# An antibody Fv against a bacterial esterase

A loop lysine is the most distinctive residue of this site on a bacterial esterase: in the starting model, the antibody's light chain (LC) gathers around it, while the heavy chain (HC) covers neighboring helices and loops. All structures and binding effects here are computed, and none has been tested experimentally.

Target sequence: MVEPLDEREVTALDEELSAIKAGCKRRFAYVALIVKDWNQELAPWVAPPVYGKVPFGNGAAETLRVIEDGVIPEMKKRFESLKGADVVIGGYSLAGLFALWCAYESPMFSGVAAASPSVWYPRWMDYAGHRKPNARRVYLSLGDAEAKTKHPVMATVADNITALYDLLKRCPDVRSFLEWNEGGHFREPALRTARAFVWAVGW

Starting Fv: VH: EVQLQQSGTVLARPGTSVKMSCKASGYSTKFITIHWVKQRPGQGLEWIGSILFYSGKTNYKQKFKGKAKLTAVTSASTAYMEVNSLTNEDSAVYYCTRLNDLRLPLYWGQGTLVTVSA VL: DIQMTQTTSSLSASLGDRVTIGCRASQDIEIFVNWYQQKPDGAVRLLIYYAEFLQSGVPSRFSGSGSGTHFSLTISNLEQEDIGTYFCHQLVNGLSTFGSGTKLEIK

The two are predicted to dock like this:
Amino acid sequence: MVEPLDEREVTALDEELSAIKAGCKRRFAYVALIVKDWNQELAPWVAPPVYGKVPFGNGAAETLRVIEDGVIPEMKKRFESLKGADVVIGGYSLAGLFALWCAYESPMFSGVAAASPSVWYPRWMDYAGHRKPNARRVYLSLGDAEAKTKHPVMATVADNITALYDLLKRCPDVRSFLEWNEGGHFREPALRTARAFVWAVGW
Amino acid sequence: EVQLQQSGTVLARPGTSVKMSCKASGYSTKFITIHWVKQRPGQGLEWIGSILFYSGKTNYKQKFKGKAKLTAVTSASTAYMEVNSLTNEDSAVYYCTRLNDLRLPLYWGQGTLVTVSA
Amino acid sequence: DIQMTQTTSSLSASLGDRVTIGCRASQDIEIFVNWYQQKPDGAVRLLIYYAEFLQSGVPSRFSGSGSGTHFSLTISNLEQEDIGTYFCHQLVNGLSTFGSGTKLEIK
Repeated sequence: MVEPLDEREVTALDEELSAIKAGCKRRFAYVALIVKDWNQELAPWVAPPVYGKVPFGNGAAETLRVIEDGVIPEMKKRFESLKGADVVIGGYSLAGLFALWCAYESPMFSGVAAASPSVWYPRWMDYAGHRKPNARRVYLSLGDAEAKTKHPVMATVADNITALYDLLKRCPDVRSFLEWNEGGHFREPALRTARAFVWAVGW
Repeated sequence: EVQLQQSGTVLARPGTSVKMSCKASGYSTKFITIHWVKQRPGQGLEWIGSILFYSGKTNYKQKFKGKAKLTAVTSASTAYMEVNSLTNEDSAVYYCTRLNDLRLPLYWGQGTLVTVSA
Repeated sequence: DIQMTQTTSSLSASLGDRVTIGCRASQDIEIFVNWYQQKPDGAVRLLIYYAEFLQSGVPSRFSGSGSGTHFSLTISNLEQEDIGTYFCHQLVNGLSTFGSGTKLEIK
């Protein structure tokens, strides 16, 4: 399991890992990829800011390369039990969008754990509508109040995740699930993300 | 390049209906959102409603519910608006506009003039 | 519905002047106001989005400000081509509203 995290989210990592461990029937290794510039390193292309004045960059391709060429090969080199293991990528919010994007760009990932993903991201639905993911399992979740925002772009998130799920259901090689959580974007992200990983790993 | 081509001028009688079109060109996507705007002579811009091509989902300003009907043919990249039960108050220029990635009405059609007279 | 109020319906100014056009929202819309220009021939273009951001291809003499419920559009160094009607606009909750417009004329 690979998950990009902000340094401030590391404090909730024990809660997330405990929830994954409690629900997951498979043995797993977990890698937290600590990102320093969230909006740059996880974004697939430039976009205006949604909160504050920090715009989104286009660094997702470099972050993916680090995972493909550095993180995963090193883990498989260090641990014999991981050779031939499935790779699941996941995360919350923009990291959830990054995880989805990775599965469209790379065949490395067998599963995607996208919890409250930023599918409102400019041009994301156009991108996803012209492609299919390489993953066999894609989990999506969203809080049922997340579309209640004054930001016109972010208010599309519920419609967009529903449309994304419809697209995934039409992919015969992809098993997908959309789960609705109670509340807004900031409610229980560690537990929501853990649930996404448990499903994405499979049975 | 995104362009919107609207259908031509309509002369109509009271009590009839008119159906006008807005064809989007340049960029092909399933996720086009078209907004419709009314402008009476010497008046401001009045939003009528919107349609998302992918789902056919519409939103209407309350006063236009039942008065205007928005549809789309996604394969033809064309939105339609039908205005029923025409009166003199429906005489206006009707614009279509396409939202960009920031949900802004950025691309505007040239307008369709509708004149309702006995 | 969110109402957008422009209390000034018309405005006369001289070339080179600085003019400011106001707009008030009936409820808090944060920064999500846009400004449009309609030329005398009917052509409509976006000038400013999200209160202060200049649209590509729009001259830098146009600027916007405000947040919450009070917003303004400023045109510095007024030029002949700036003749037209200026509308504020919002699209919060998927329901679009335009202000009534402010017609700008050059003396």

Numbering runs sequentially along each chain, without an antibody scheme. Residues marked HC or LC are the antibody's, and unmarked ones, such as that lysine, Lys150, are the target's. Each candidate is compared with the parent sequence, the best design up to that point.

## CDR-H2 and CDR-H3

With HC Y54I, the predicted hold on the target loosens sharply. HC Tyr54 lies against Ala163 and Leu167 on a helix, whereas the candidate has no reliable pose. Isoleucine keeps the hydrophobic character but may lack the ring's reach and flat face.

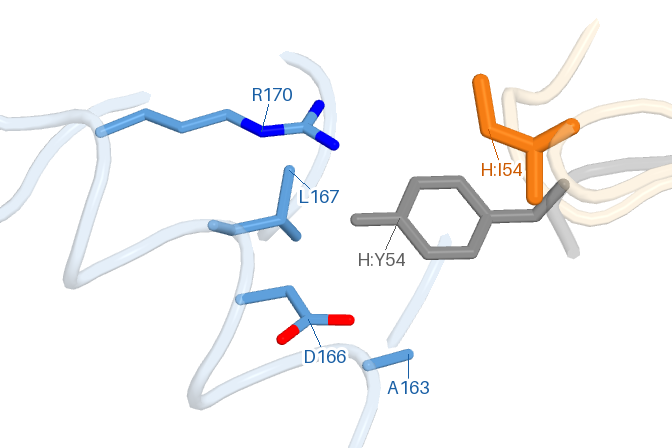
HC Y54I is overlaid on the earlier pose near Ala163, Asp166, Leu167 and Arg170, with the old side chain gray, the new one orange and target residues blue. Each close-up shows one of several predicted models, with close polar atoms joined by dashes; the text follows the consensus of the predictions, so the two can differ.

Computed against the parent sequence, HC Y27P + HC D101E + HC L102Y + LC E30S is strongly negative for binding. The original residues meet Asp126, Pro122 and Arg123, Pro48, and Lys150, respectively. The model cannot place this candidate with confidence, and no single change can be blamed.

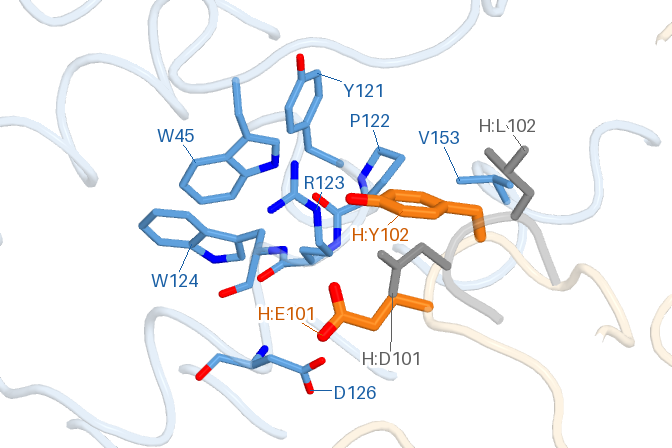
HC L102Y + HC D101E is overlaid on the earlier pose, with nearby residues including Pro122, Arg123 and Asp126.

HC L102R + LC D28L + LC I29L + LC F32T greatly weakens predicted binding. It puts a charge where HC Leu102 meets Pro48, removes the salt bridge from LC Asp28 to Lys150, and takes a ring away from Lys150, His151 and Pro152. LC Ile29 only grazes Lys150. Any of these changes could explain why no dependable pose emerges.

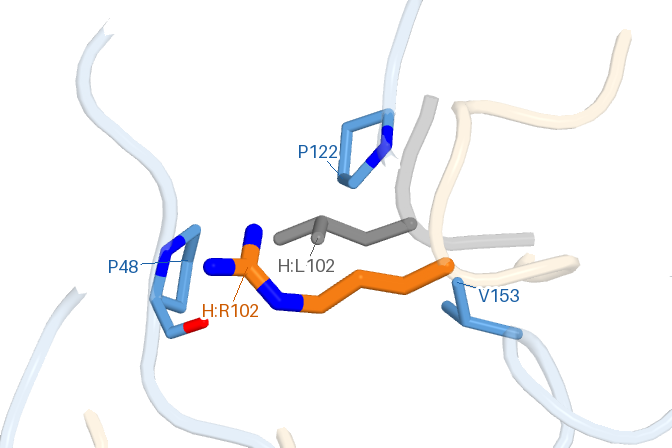
HC L102R is overlaid on the earlier pose beside Pro48, Pro122 and Val153.

There is reason to expect that HC Y27K + HC L102F + LC Y50P + LC V92L makes binding much weaker. Contacts with Asp126, Pro48 and Lys150 are all altered, and proline replaces a tyrosine that skims His151 to Val153. Crowding or a distorted loop is possible, but the pose is too uncertain to tell.

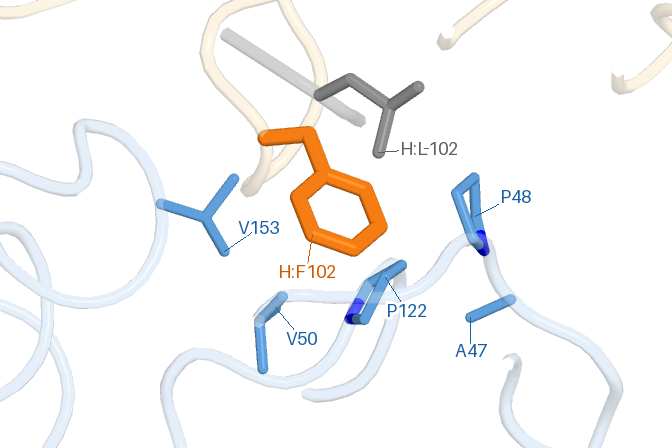
HC L102F is shown with Ala47, Pro48, Val50, Pro122 and Val153.

## CDR-L3 and the helix-facing tyrosines

With LC L91R, the modeled grip becomes far looser. LC Leu91 only brushes Pro152, so its contacts do not explain the loss of a credible pose. A long, charged side chain may disturb the antibody's own packing here.

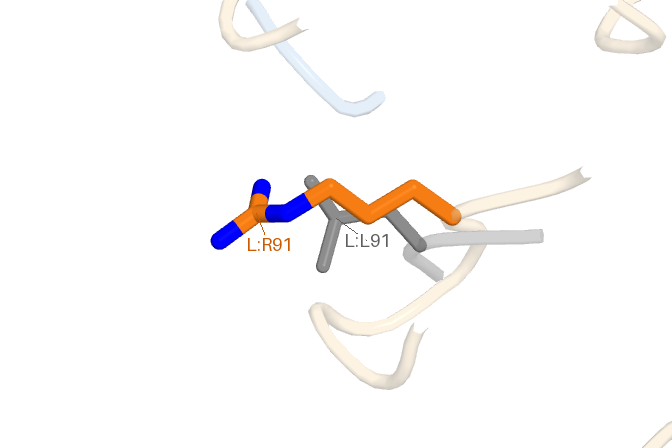
LC L91R is shown, with no target residue close enough to draw.

For HC Y27V, the computed outcome is roughly flat, and the parent sequence stays. HC Tyr27 rests against Asp126, while valine makes no consistent target contact. That ring contact appears dispensable.

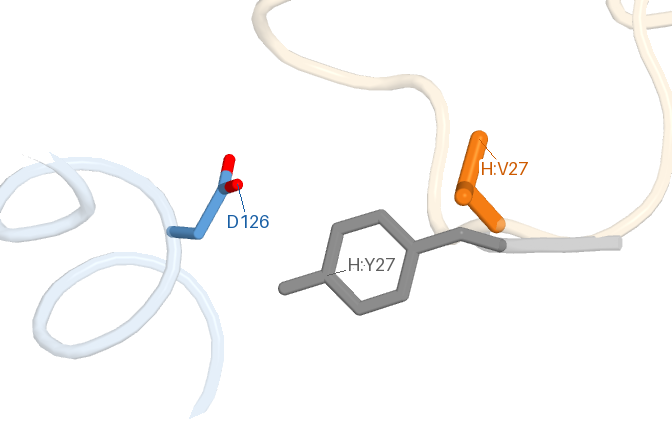
HC Y27V is shown near Asp126.

HC Y54N weakens predicted binding severely. The ring over Ala163 and Leu167 gives way to a small amide, and the pose becomes unreliable. Since isoleucine also fares badly, neither hydrophobicity nor polarity alone seems to replace tyrosine.

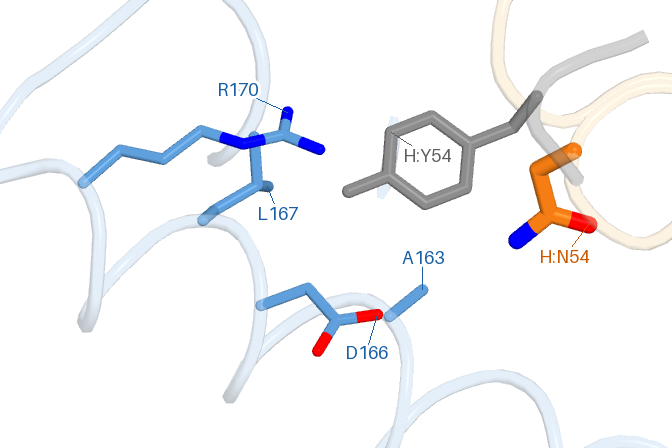
HC Y54N is shown with Ala163, Asp166, Leu167 and Arg170.

## The Lys150 loop and CDR-H1

LC F32L is expected to make binding stronger, and this candidate becomes the parent sequence. Leucine touches Lys150, His151 and Pro152, just as phenylalanine does. The contacts do not explain the gain, though a smaller nonpolar group may fit the loop more comfortably.

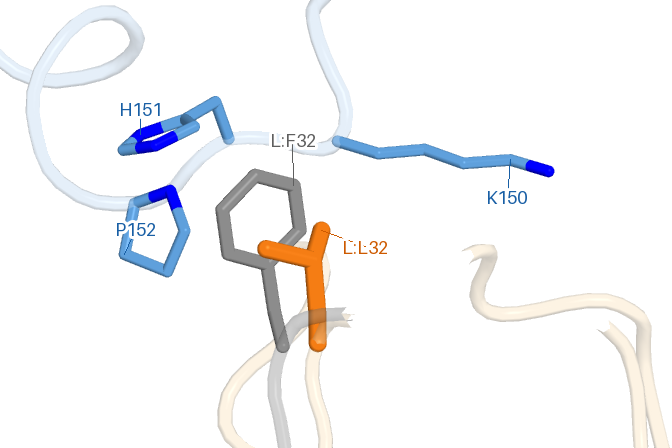
LC F32L is shown against Lys150, His151 and Pro152.

With HC F31L + HC L52F + HC K57Q + LC E52K, the predicted hold loosens greatly, and no trustworthy pose remains. HC Phe31 covers Met125 and Gly129 in the parent sequence, and HC Lys57 forms a salt bridge with Asp159. The other two positions have no lasting contact, so losing the ring or the charge is the more obvious suspect.

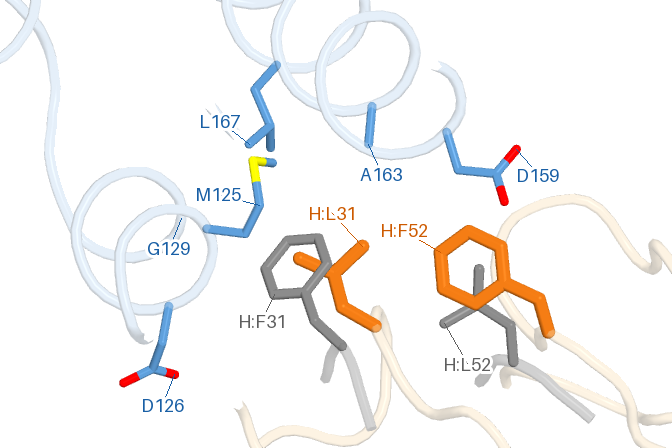
HC F31L + HC L52F is shown with Met125, Asp126, Gly129, Asp159, Ala163 and Leu167.

LC N93Y computes as positive for binding and is carried forward. Asparagine hardly reaches Thr149 and Lys150, whereas tyrosine lies against both, probably offering a broad surface to the lysine's aliphatic stem. Elsewhere, HC Lys30 gains a hydrogen bond to the Gly129 backbone, and HC Asp101 leaves Pro122.

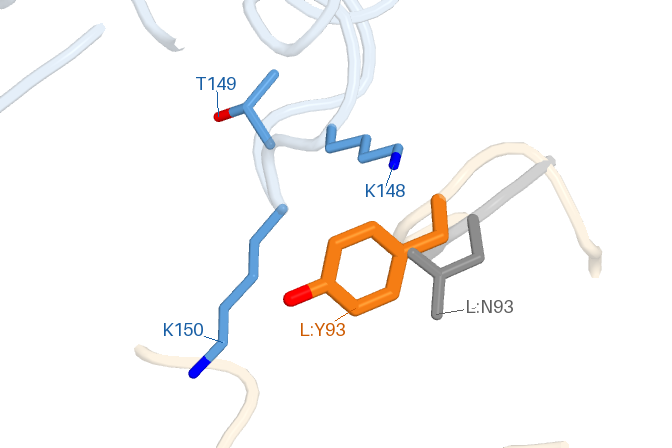
LC N93Y is shown beside Lys148, Thr149 and Lys150.

## Around Val153 and Asp159

HC R103A has essentially no effect on predicted binding and is not adopted here. Alanine keeps the arginine's contacts with Pro152 and Val153 but not Thr156, suggesting that this nonpolar patch needs neither length nor charge. Other contacts shuffle, with HC Ser28 replacing HC Thr29 in hydrogen bonding to Asp126.

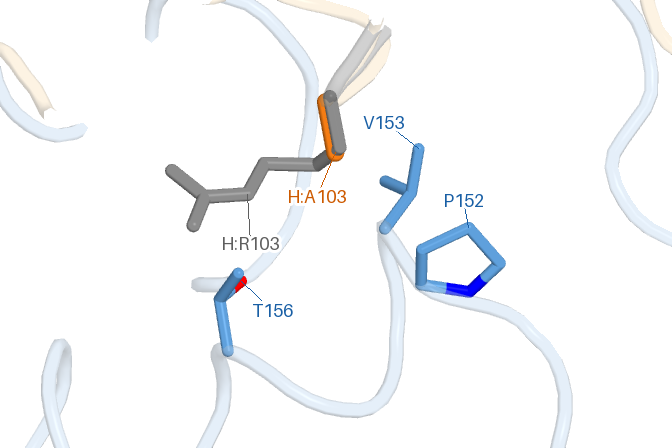
HC R103A is shown with Pro152, Val153 and Thr156.

The models give reason to expect weaker binding from HC K30M + HC K57N + LC D28Q + LC Y93W. HC Met30 trades the Gly129 hydrogen bond for contact with Leu167, and HC Asn57 loses the Asp159 salt bridge. LC Gln28 keeps the backbone hydrogen bond to Lys150, and LC Trp93 still covers Thr149 and Lys150. The lost polar contacts are a plausible cause.

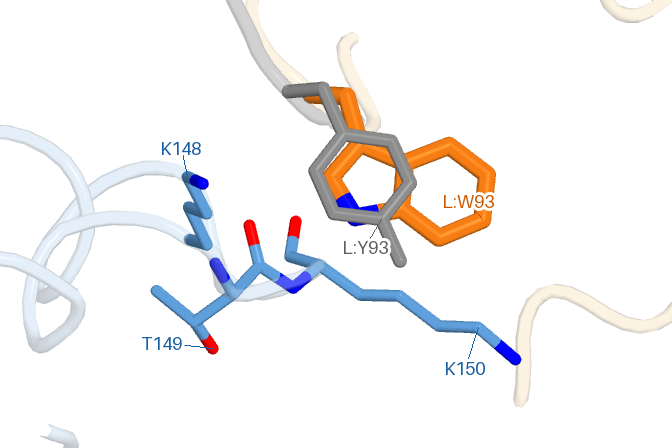
LC Y93W is shown beside Lys148, Thr149 and Lys150.

With HC K57E + HC R103K + LC D28Y + LC E52N, the modeled hold is much looser. HC Glu57 puts a negative charge beside Asp159, likely turning attraction into repulsion, though this change is not tested alone. HC Lys103 preserves the arginine's contacts and LC Tyr28 the backbone bond to Lys150, while LC Asn52 gives up only a faint touch on Lys53.

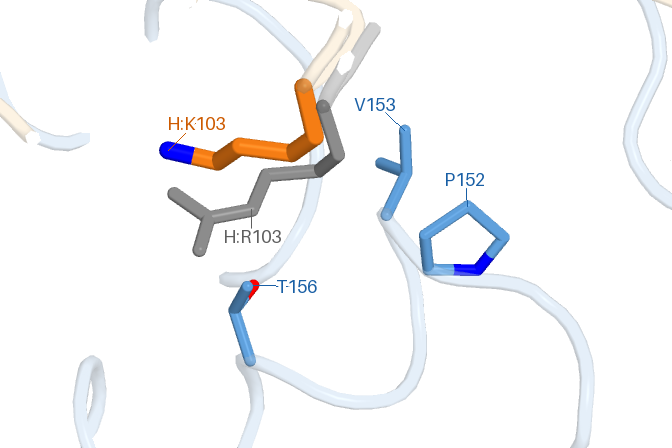
HC R103K is shown with Pro152, Val153 and Thr156.

## The Met125 helix and its neighbors

Computed against the parent sequence, HC Y27F + HC F31L + LC D28T + LC L32M is heavily negative for binding. It alters residues facing Asp126, Met125 and the Lys150 loop, and yields no convincing pose. HC F31L again accompanies a large loss, but again with other changes.

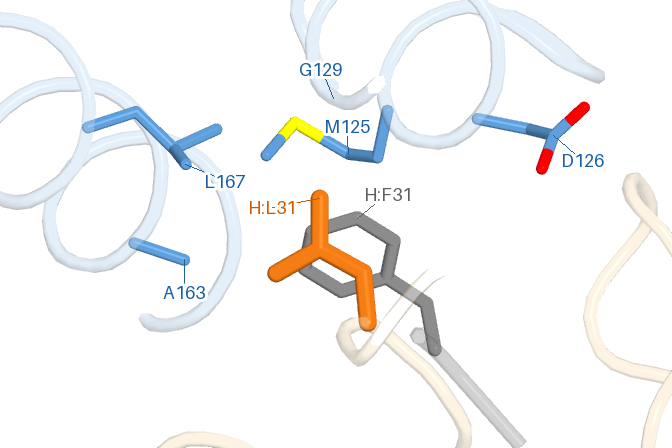
HC F31L is shown with Met125, Asp126, Gly129, Ala163 and Leu167.

HC F31I markedly weakens predicted binding. Isoleucine touches Ala163 instead of Met125, the hydrogen bonds from HC Thr29 to Asp126 and HC Lys30 to Gly129 disappear, and HC Lys30 approaches the like-charged Arg170. The phenyl ring probably seats CDR-H1 between the helices in a way smaller aliphatic side chains cannot.

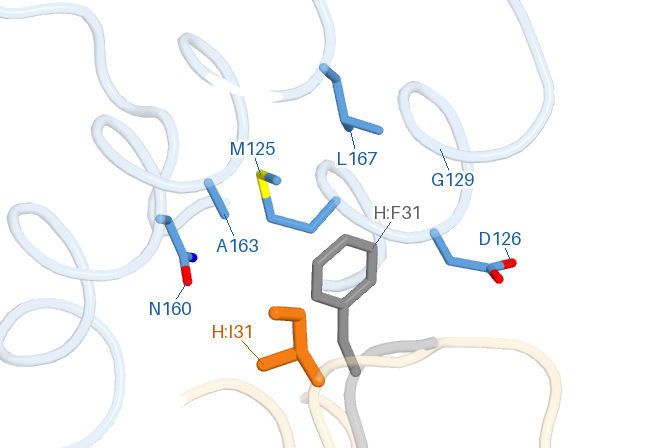
HC F31I is shown with Met125, Asp126, Gly129, Asn160, Ala163 and Leu167.

HC T29S + HC L52Y + HC D101E + HC R103A is expected to strengthen binding, and all four changes are kept. HC Ser29 retains the hydrogen bond to Asp126. HC Tyr52 lies against Asp159 and hydrogen bonds to Asn160, where leucine makes no regular contact. In the parent sequence, HC Asp101 touches Arg123 but sits near the like-charged Asp126; the longer glutamate forms a salt bridge with Arg123 and reaches Pro122. HC Ala103 still meets Pro152 and Val153. Since that change is neutral alone, the new polar contacts are the likelier source of the gain, though neither is isolated.

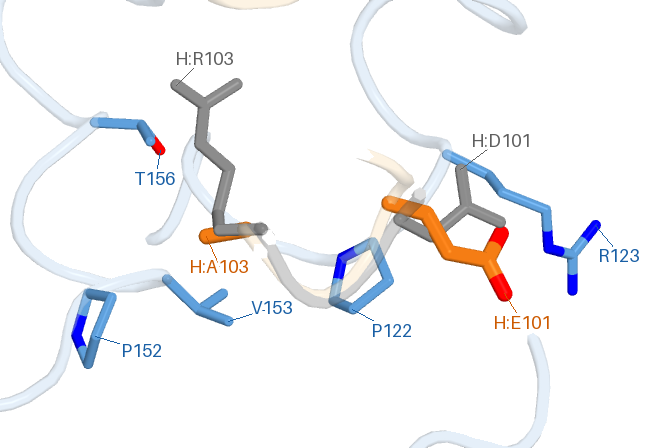
HC D101E + HC R103A is shown with Pro122, Arg123, Pro152, Val153 and Thr156.

## The complete interface

The best design overall carries HC T29S + HC L52Y + HC D101E + HC R103A + LC F32L + LC N93Y. Its modeled interface is confident, and its predicted binding is far better than at the start.

Final Fv: VH: EVQLQQSGTVLARPGTSVKMSCKASGYSSKFITIHWVKQRPGQGLEWIGSIYFYSGKTNYKQKFKGKAKLTAVTSASTAYMEVNSLTNEDSAVYYCTRLNELALPLYWGQGTLVTVSA VL: DIQMTQTTSSLSASLGDRVTIGCRASQDIEILVNWYQQKPDGAVRLLIYYAEFLQSGVPSRFSGSGSGTHFSLTISNLEQEDIGTYFCHQLVYGLSTFGSGTKLEIK

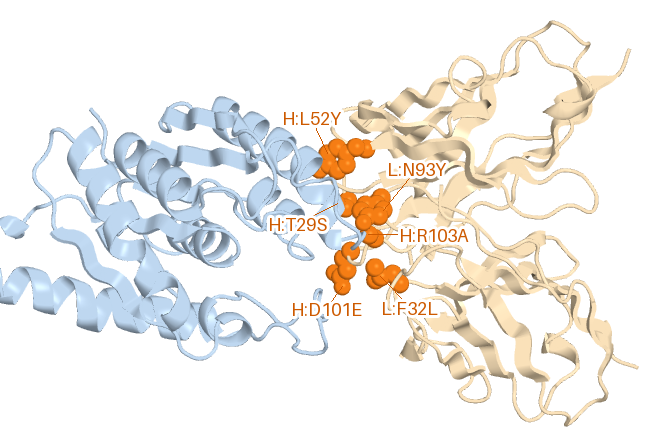
The final complex shows the target in pale blue, the antibody in pale orange and the side chains that differ from the start as orange spheres.

On the helices, the predictions favor aromatic rings: HC Phe31 across Met125, Gly129, Ala163 and Leu167, and HC Tyr54 against Ala163, with a hydrogen bond to Asp166. On the Lys150 loop, they favor a compact hydrophobic LC Leu32 and a broad LC Tyr93, alongside the backbone hydrogen bond from LC position 28.

The evidence for the polar partners comes from combined changes. It favors HC Lys57 opposite Asp159, HC Glu101 opposite Arg123, HC Tyr52 reaching Asn160, and a small hydroxyl at HC position 29 for Asp126. HC Leu102 at Pro48 is worth keeping, although its replacements are never tested alone. HC positions 27 and 103 tolerate smaller side chains.

The predictions argue against losing the ring at HC position 31 or 54, placing arginine at LC position 91, and, less directly, bringing an acid up to Asp159.